Q: The target is an RNA-binding S4 domain-containing protein from Eubacteriales.

Target sequence: MKQQISIDTPFIRLCDLLKYSGAAETGGQAKLVIQSGEVLVNGEVCTMRGKKLYHGDVAAYGGAEYEVCAPSSGSPAPEDPDTAAQPNTPHAGT

Starting antibody Fv, with heavy (HC) and light (LC) chains each numbered sequentially: VH: QVQLVQSGAEVKKPGSSVKVSCKASGGTLNNQAQSWVRQAPGQGLEWMGRIIRFLGETNYAQKFQGRVTITADKSTSTAYMELSSLRSEDTAVYYCARGPDGQFGESGRFAYWGQGTLVTVSS VL: DIQMTQSPSSVSASVGDRVTITCRASQGIEAYLAWYQQTPGKAPKLLIYAADRLASGVPSRFSGSGSGTDFTLTISSLQPEDFATYYCQQYSSVPATFGPGTKVDIK

Predicted complex (target, then binder):
Amino acid sequence: MKQQISIDTPFIRLCDLLKYSGAAETGGQAKLVIQSGEVLVNGEVCTMRGKKLYHGDVAAYGGAEYEVCAPSSGSPAPEDPDTAAQPNTPHAGT
Amino acid sequence: QVQLVQSGAEVKKPGSSVKVSCKASGGTLNNQAQSWVRQAPGQGLEWMGRIIRFLGETNYAQKFQGRVTITADKSTSTAYMELSSLRSEDTAVYYCARGPDGQFGESGRFAYWGQGTLVTVSS
Amino acid sequence: DIQMTQSPSSVSASVGDRVTITCRASQGIEAYLAWYQQTPGKAPKLLIYAADRLASGVPSRFSGSGSGTDFTLTISSLQPEDFATYYCQQYSSVPATFGPGTKVDIK
């Protein structure tokens, strides 16, 4: 399963990506899984929580892949479906 | 749509502190950076700092380092900016601002702005 | 820190005029450049992001161009509501920094 992670600035740190994508629930969980060697960046194990991921970089964890999408030279960021509708939708409980 | 609503105007004496609130509603209200930008009368825009809520991380402009504290309360969707040791040159409109929904950014472009809070520092 | 400059500092123009404002960054910021409009007494409003992308609800008479260090905002046919101050802002790196503003006044 491959997800696109849209960022508004040049990079996202690996720990931030895992939390922002929902792959990790907390910063502590993100730290743990990265430092234990469970996360790949572009096919290689990465244990650096602060690893900067740029447009086109791919993090892999837990059978999912997360591709960073950053507009850098005027390319559009992917538009999120249904973003305008979300204010009226109750957050699903977990 | 994201809406940012700030606390009301304040008049302060030099040497005191001010704490301005910014309540967010609507949108996805996710793990975005919440920034503070000020504008002195007749002057331009000046970024003060931001908090990334899900990391608890703050970053302050060097000019304000040591005087500004930015915090957030997830349960009320409210961010706060506290500026201490106030001087007359701190008289300004203080804005909270944040980036667009569905994108992560540490500083980001500011798609959403609060209405502004006038803080007047006079003796 | 990345310093931003703008030119001109002010411009006098008439309704229907084409207005061009330039912005320069002290180092390369690729396309991480935004433009804001501010009318007196109001918060800034995002006009352009990613150097050339129109924000939602912004009229098509506004356009942006540039990359690297040199950027331009163009208003193709000035309208009465466009008399305001315009700011550029880089968001390539922290701290975010703004240009000093360009005031567009009625001639």
């Amino acid at each position: 399963m491959k997800q696109q992670i849209s960022i508004d600035t040049p990079f996202i740190r690996l720990c931030d990506l895992l939390k922002y994508s929902g792959a990790a629930e907390t910063g502590g969980q993100a730290k743990l899984v990265i430092q234990s060697g469970e996360v790949l960046v572009n096919g290689e194990v990465c244990t650096m929580r602060g690893k900067k991921l740029y447009h086109g970089d791919v993090a892999a964890y837990g059978g999912a892949e997360y591709e960073v999408c950053a507009p850098s030279s005027g390319s559009p960021a992917p538009e999120d479906p249904d973003t305008a509708a979300q204010p009226n939708t109750p957050h699903a409980g977990t | 749509q994201v809406q940012l609503v700030q606390s009301g105007a304040e008049v302060k004496k030099p040497g005191s502190s001010v704490k301005v609130s910014c309540k967010a509603s609507g949108g996805t209200l996710n793990n975005q950076a919440q920034s503070w930008v000020r504008q002195a009368p007749g002057q331009g825009l000046e970024w003060m700092g931001r908090i990334i809520r899900f990391l608890g991380e703050t970053n302050y402009a060097q000019k304000f380092q040591g005087r500004v504290t930015i915090t957030a309360d997830k349960s009320t969707s409210t961010a706060y900016m506290e500026l201490s040791s106030l001087r007359s040159e701190d008289t300004a409109v203080y804005y909270c601002a944040r980036g667009p929904d569905g994108q992560f950014g540490e500083s980001g472009r500011f798609a959403y702005w609060g209405q502004g809070t006038l803080v007047t520092v006079s003796s | 820190d990345i310093q931003m400059t703008q030119s001109p500092s002010s411009v006098s123009a008439s309704v229907g005029d084409r207005v061009t404002i330039t912005c320069r960054a002290s180092q390369g910021i690729e396309a991480y450049l935004a433009w804001y409009q501010q009318t007196p007494g109001k918060a800034p409003k995002l006009l352009i992001y990613a150097a050339d992308r129109l924000a939602s609800g912004v009229p098509s008479r506004f356009s942006g161009s540039g990359s690297g260090t040199d950027f331009t905002l163009t208003i193709s046919s000035l309208q009465p509501e466009d008399f305001a101050t315009y700011y550029c802002q880089q968001y390539s790196s922290v701290p975010a920094t703004f240009g000093p503003g360009t005031k567009v006044d009625i001639k």

A: All structures and binding effects here are computed predictions, and none is an experimental measurement.

Q: What does HC R109K do in CDR-H3?

A: Predicted affinity falls, so the starting design remains the parent. HC Arg109 makes a salt bridge and a backbone hydrogen bond with target Asp8. Lysine keeps the charge but lacks arginine's broad, forked tip, which may matter, though the variant has no reliable pose to check.

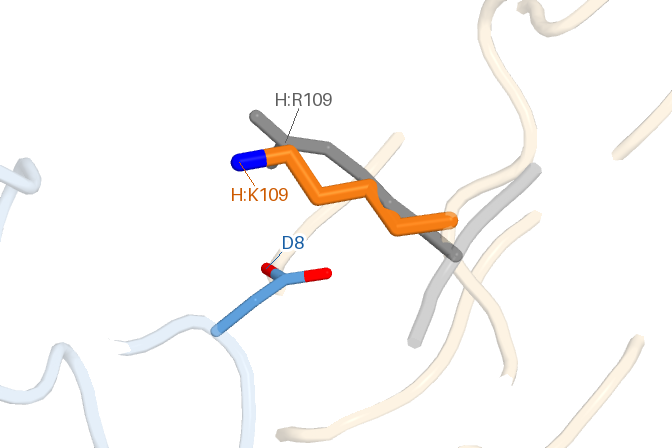
HC R109K laid onto the parent's pose near target Asp8, with the old side chain gray, the new one orange and target residues blue. Each close-up shows one of several predicted models, with close polar atoms joined by dashes; the text follows the consensus of the predictions, so the two can differ.

Q: And HC F54R with LC Y91I?

A: The modelled interaction gets weaker, and the pair is dropped. HC Phe54 lies against target Lys19, where arginine could meet repulsion, and LC Tyr91 covers target Asp8. The variant's placement is uncertain, and neither swap can be singled out.

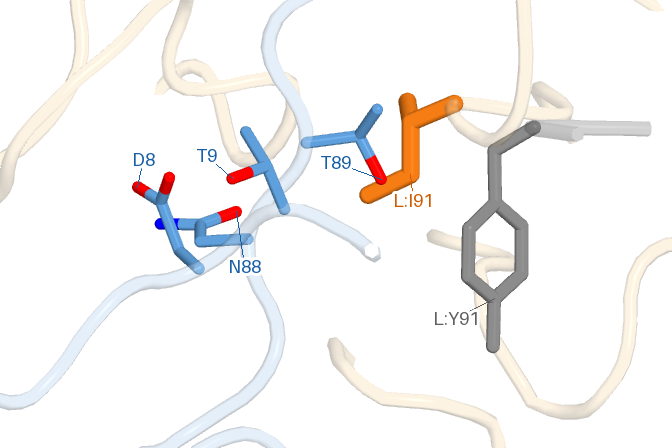
LC Y91I with target Asp8 and Thr9.

Q: What about HC F54I alone, in CDR-H2?

A: Predicted affinity rises, making this the parent. The pose shifts, and HC Ile54 packs against target Tyr20 instead of Lys19. A compact hydrophobic side chain seems to suit that aromatic ring.

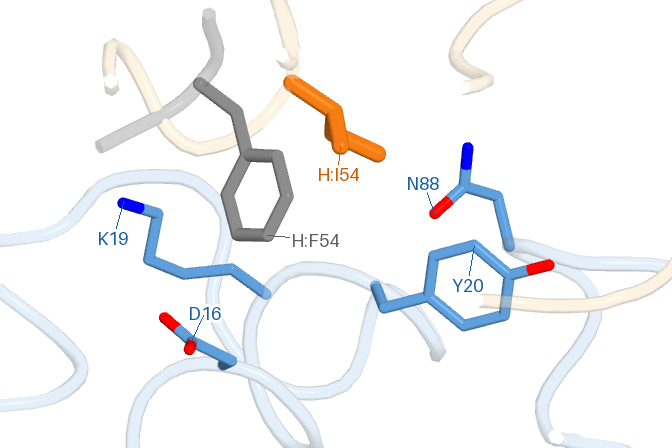
HC F54I with target Asp16, Lys19 and Tyr20.

Q: How does HC F104Y fare in CDR-H3?

A: The predicted effect is strongly negative, and the parent stays. HC Phe104 pairs its backbone with target Ser6 and Asp8 while its ring nestles against Ile7, Ile12 and Tyr20. The added hydroxyl may be hard to accommodate in this parent, but no dependable pose emerges.

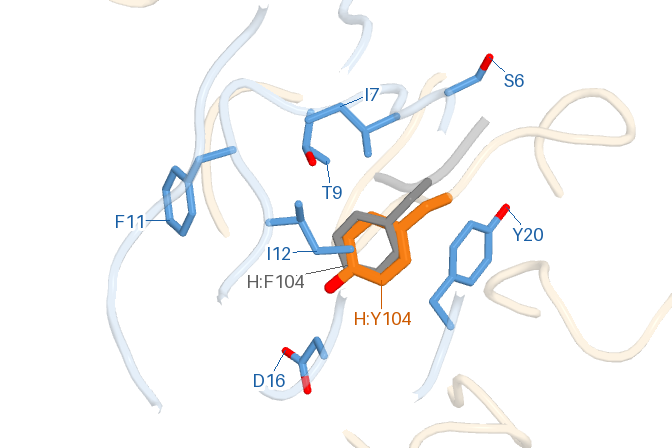
HC F104Y with target Ile7, Ile12 and Tyr20.

Q: What happens with HC G102F and LC A31T?

A: The modelled interaction gets much weaker, so both are discarded. HC Gly102 only grazes target Ser6 and Tyr20, as LC Ala31 does target Ser73. A bulky ring could crowd CDR-H3, but the swaps come together and the geometry is unresolved.

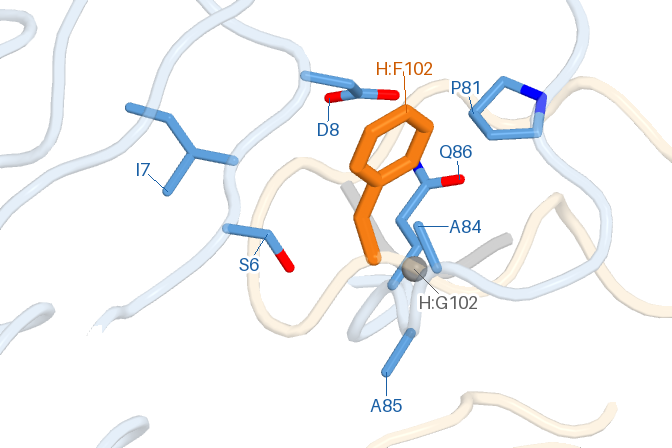
HC G102F with target Ser6, Ile7 and Asp8.

Q: And HC N31K, D101P and Q103K together?

A: Predicted affinity rises sharply, and all three enter the parent. HC positions 31 and 101 previously had no steady contact. In the shifted pose, HC Lys31 packs on target Tyr20 and hydrogen-bonds to its backbone, while HC Pro101 meets target Asp82. HC Lys103 keeps glutamine's contact with target Asp8 and adds a hydrogen bond to Ser6. Extra positive charge plausibly suits these acidic surroundings, though the credit cannot be divided.

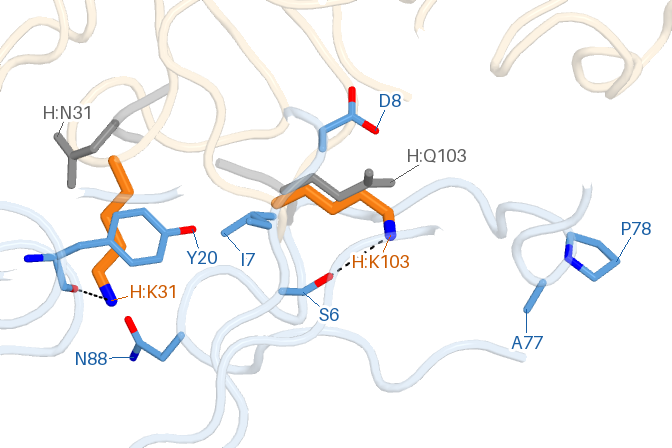
HC Q103K and N31K with target Ser6, Asp8 and Tyr20.

Q: What does HC F104Y do alongside HC G105S?

A: The predicted effect is positive, and both carry forward. HC Tyr104 retains phenylalanine's backbone pairing and packing, with a backbone hydrogen bond to target Tyr20 as well. HC Ser105 only brushes target Asp8 and Thr9. Tyrosine's changed fortunes could reflect either this new neighbour or the previous step's swaps.

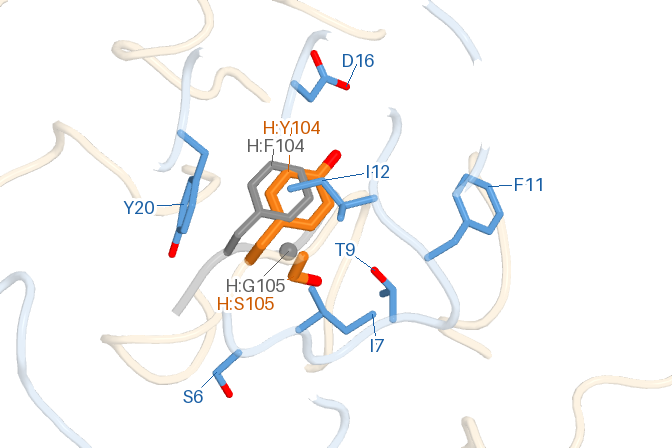
HC F104Y and G105S with target Ile7, Ile12 and Tyr20.

Q: What about HC R109K in this parent?

A: Predicted affinity is essentially unchanged, so arginine stays. Lysine keeps the salt bridge to target Asp8 and adds one to Asp80, while HC Glu106 loses its bridge to target Arg13 as the pose moves. Gains and losses may cancel.

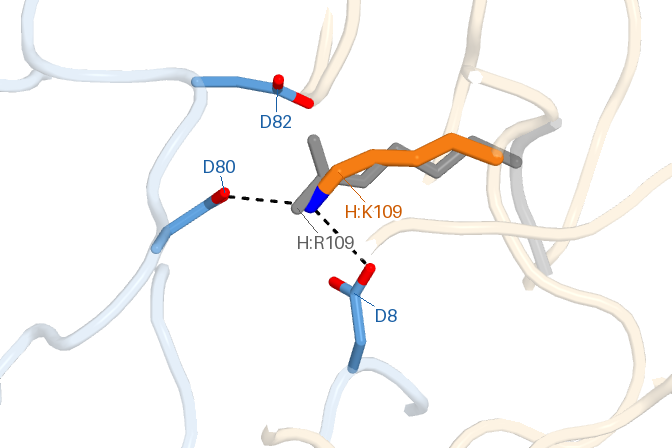
HC R109K with target Asp8, Asp80 and Asp82, the old binder laid onto the new pose.

Q: And HC G27L with HC R109W?

A: Predicted affinity falls steeply, and neither is kept. HC Leu27, in CDR-H1, just reaches target Thr83, where glycine made no steady contact. HC Trp109 packs on target Asp8 and hydrogen-bonds to it, but cannot form a salt bridge. The lost charge is a likely cause, though not an isolated one.

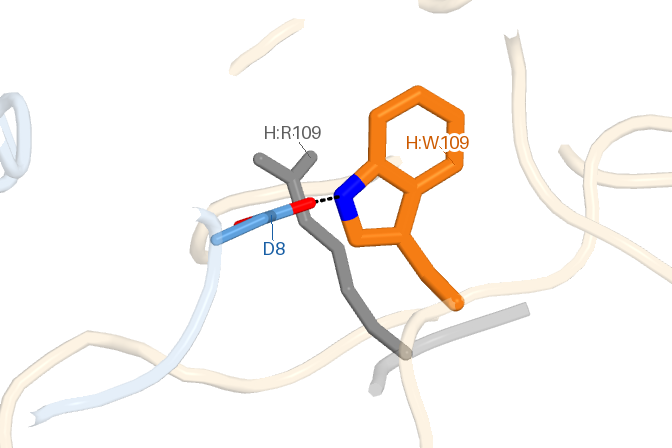
HC R109W with target Asp8.

Q: How do HC P101Q, HC Y104L and LC Y32N fare?

A: The modelled interaction gets far weaker, leaving the parent in place. HC Pro101 only skims target Pro81, but HC Tyr104 covers target Ile7, Ile12 and Tyr20, and LC Tyr32 covers target Thr9 and Pro10. Removing both rings probably costs packing, although there is no trustworthy pose to show it.

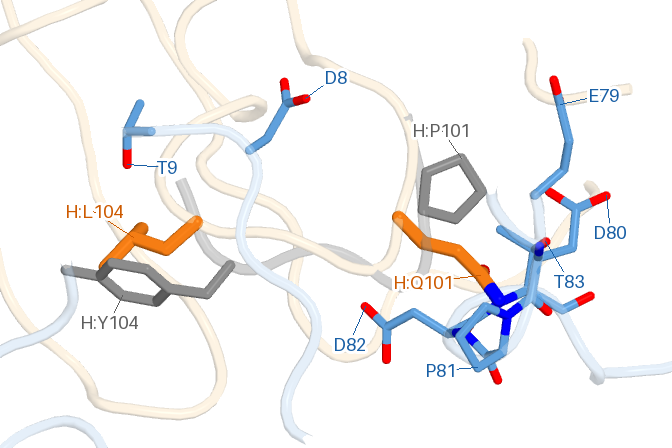
HC Y104L and P101Q laid onto the parent's pose, with target Asp8, Thr9 and Pro81.

Q: What about HC L55I, HC E106Q and LC S92P?

A: The predicted effect is negative, and the set is dropped. HC Ile55 keeps leucine's contacts with target Asp16 and Lys19 but loses Tyr20. HC Gln106 gives up glutamate's bonds to target Thr9 and Arg13. LC Pro92 sits closer against target Pro10 than serine does, apparently without making up the difference.

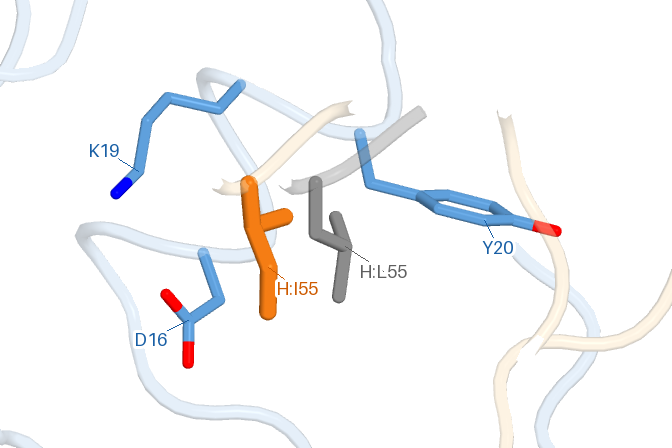
HC L55I with target Asp16, Lys19 and Tyr20.

Q: And HC E106L by itself?

A: Predicted affinity falls a long way, so glutamate stays. Leucine abandons target Thr9 and Arg13 for Ile12 and Tyr20, while HC Tyr104 loses its hold on target Ser6 and Ile7. The new hydrophobic side chain seems to compete for the same patch, disturbing the loop.

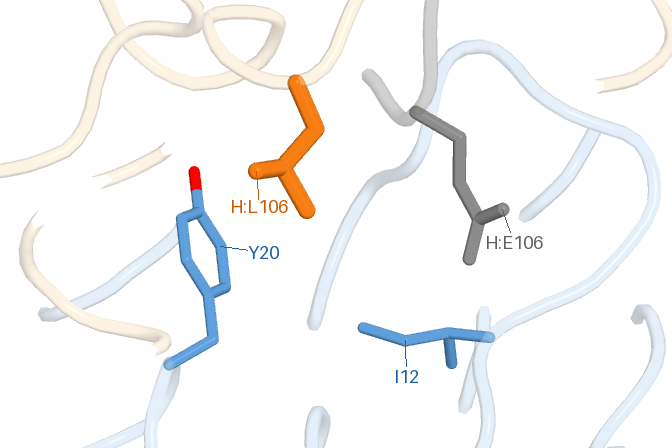
HC E106L with target Ile12 and Tyr20, the old binder laid onto the new pose.

Q: What does LC S92G do in CDR-L3?

A: The predicted effect is neutral, and the parent stands. Both residues make only glancing contact with target Pro10. The pose shifts and HC Glu106 loses its bridge to target Arg13, suggesting that this bridge is dispensable.

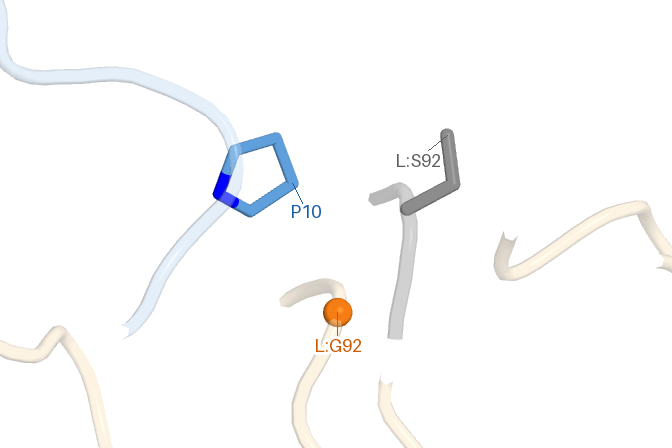
LC S92G with target Pro10.

Q: And HC G102N with HC S105T?

A: The modelled interaction holds about steady, so neither is adopted. HC Asn102 remains at the fringe of target Ser6 and Tyr20, now also brushing Asp82, while HC Thr105 packs more closely on target Asp8. That may be offset by HC Glu106 letting go of target Thr9 and Arg13.

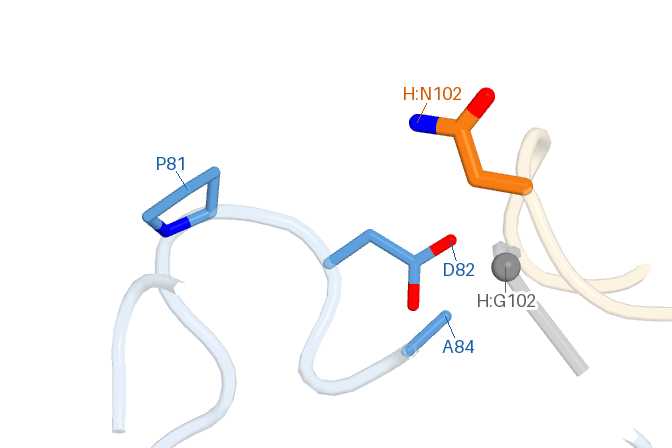
HC G102N with target Pro81, Asp82 and Ala84.

Q: What about HC S105T with LC S92Y?

A: The modelled interaction gets stronger, and this becomes the parent. LC Tyr92 rests against target Pro10, which serine hardly reached, while HC Thr105 only grazes target Asp8 and Thr9. Aromatic rings pack well on proline, a plausible explanation, but neither swap is tested alone and the pose shifts. HC Glu106 now leans on target Thr9, without its Arg13 bridge.

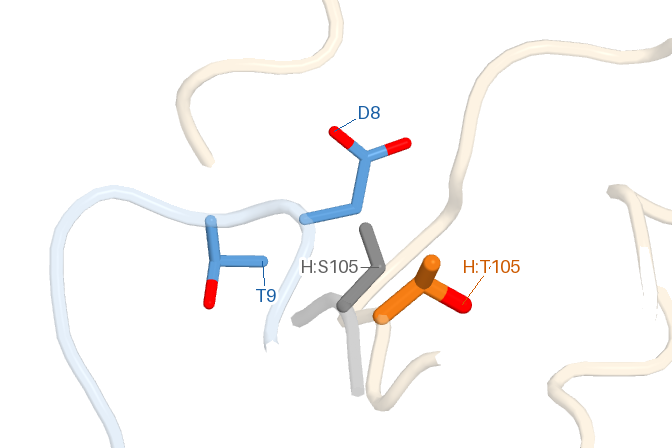
HC S105T with target Asp8 and Thr9.

Q: How do HC I54L and L55I fare?

A: Predicted affinity falls, and the parent is retained. HC position 54 touches target Tyr20 either way, but HC Ile55 again loses that contact. Branching closer to the backbone may fit poorly there, though L55I never appears alone.

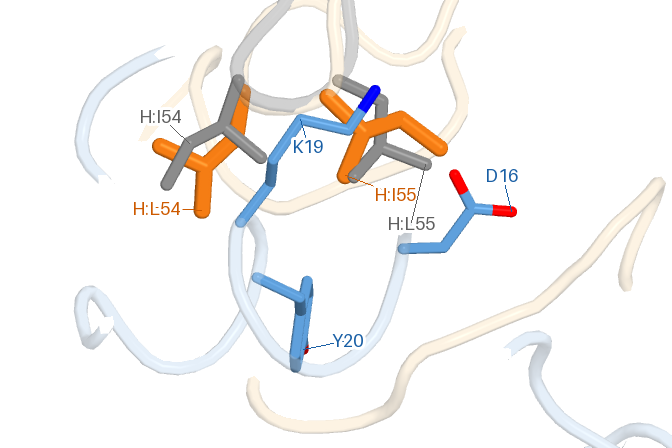
HC L55I and I54L with target Asp16, Lys19 and Tyr20.

Q: And HC T105S with HC E106L?

A: The predicted effect is heavily negative, so both are discarded. HC Ser105 hydrogen-bonds to target Tyr20, and HC Leu106 moves there from target Thr9. HC Tyr104 loses its backbone pairing with target Ser6 and Asp8, echoing the disruption from E106L alone.

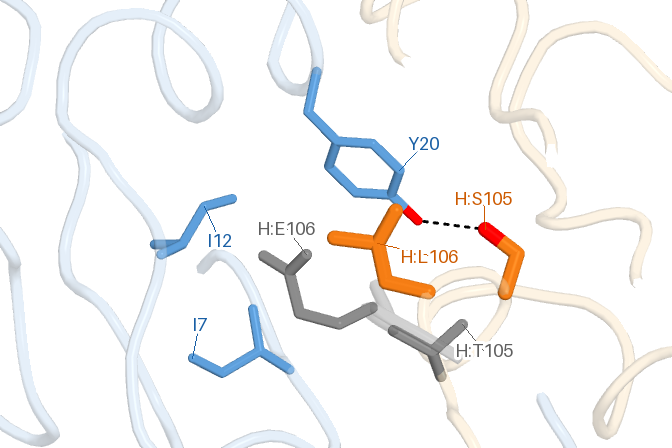
HC E106L and T105S with target Ile7, Ile12 and Tyr20, the old binder laid onto the new pose.

Q: Which design comes out best overall?

A: The one carrying HC N31K, F54I, D101P, Q103K, F104Y and G105T, plus LC S92Y. Its predicted affinity is far above the starting design's, and its interface is modelled with confidence.

Final sequence: VH: QVQLVQSGAEVKKPGSSVKVSCKASGGTLNKQAQSWVRQAPGQGLEWMGRIIRILGETNYAQKFQGRVTITADKSTSTAYMELSSLRSEDTAVYYCARGPPGKYTESGRFAYWGQGTLVTVSS VL: DIQMTQSPSSVSASVGDRVTITCRASQGIEAYLAWYQQTPGKAPKLLIYAADRLASGVPSRFSGSGSGTDFTLTISSLQPEDFATYYCQQYYSVPATFGPGTKVDIK

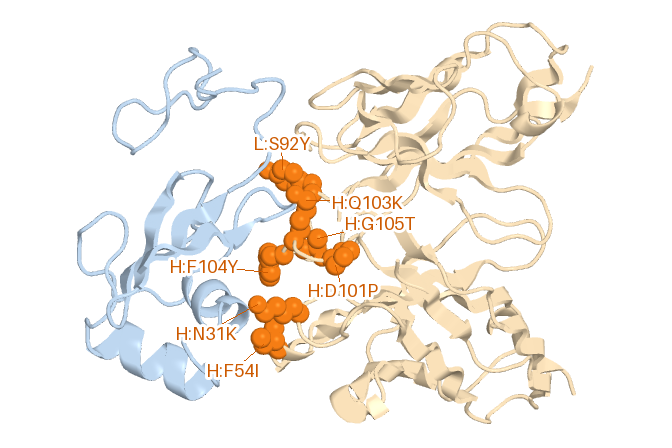
The final complex, with the target pale blue, the binder pale orange and side chains that differ from the start as orange spheres.

Q: What does this target want from a binder?

A: The predictions favor an aromatic residue at HC 104, with its backbone paired to target Ser6 and Asp8 and its ring against Ile7, Ile12 and Tyr20. Phenylalanine or tyrosine can serve, depending on the surrounding sequence. Around target Asp8 they favor positive charge, from HC Arg109 and probably HC Lys103. HC Lys31 and the aliphatic HC Ile54 and Leu55 gather around Tyr20 on the target's helix, while LC Tyr32 and Tyr92 cover its loop at Thr9 and Pro10.

The clearest thing to avoid is leucine at HC 106, where glutamate is favored even without its salt bridge. On less direct evidence from combined swaps, the predictions also disfavor losing the charge at HC 109, a bulky ring at HC 102, isoleucine at HC 55, and removing the rings at HC 104 and LC 32.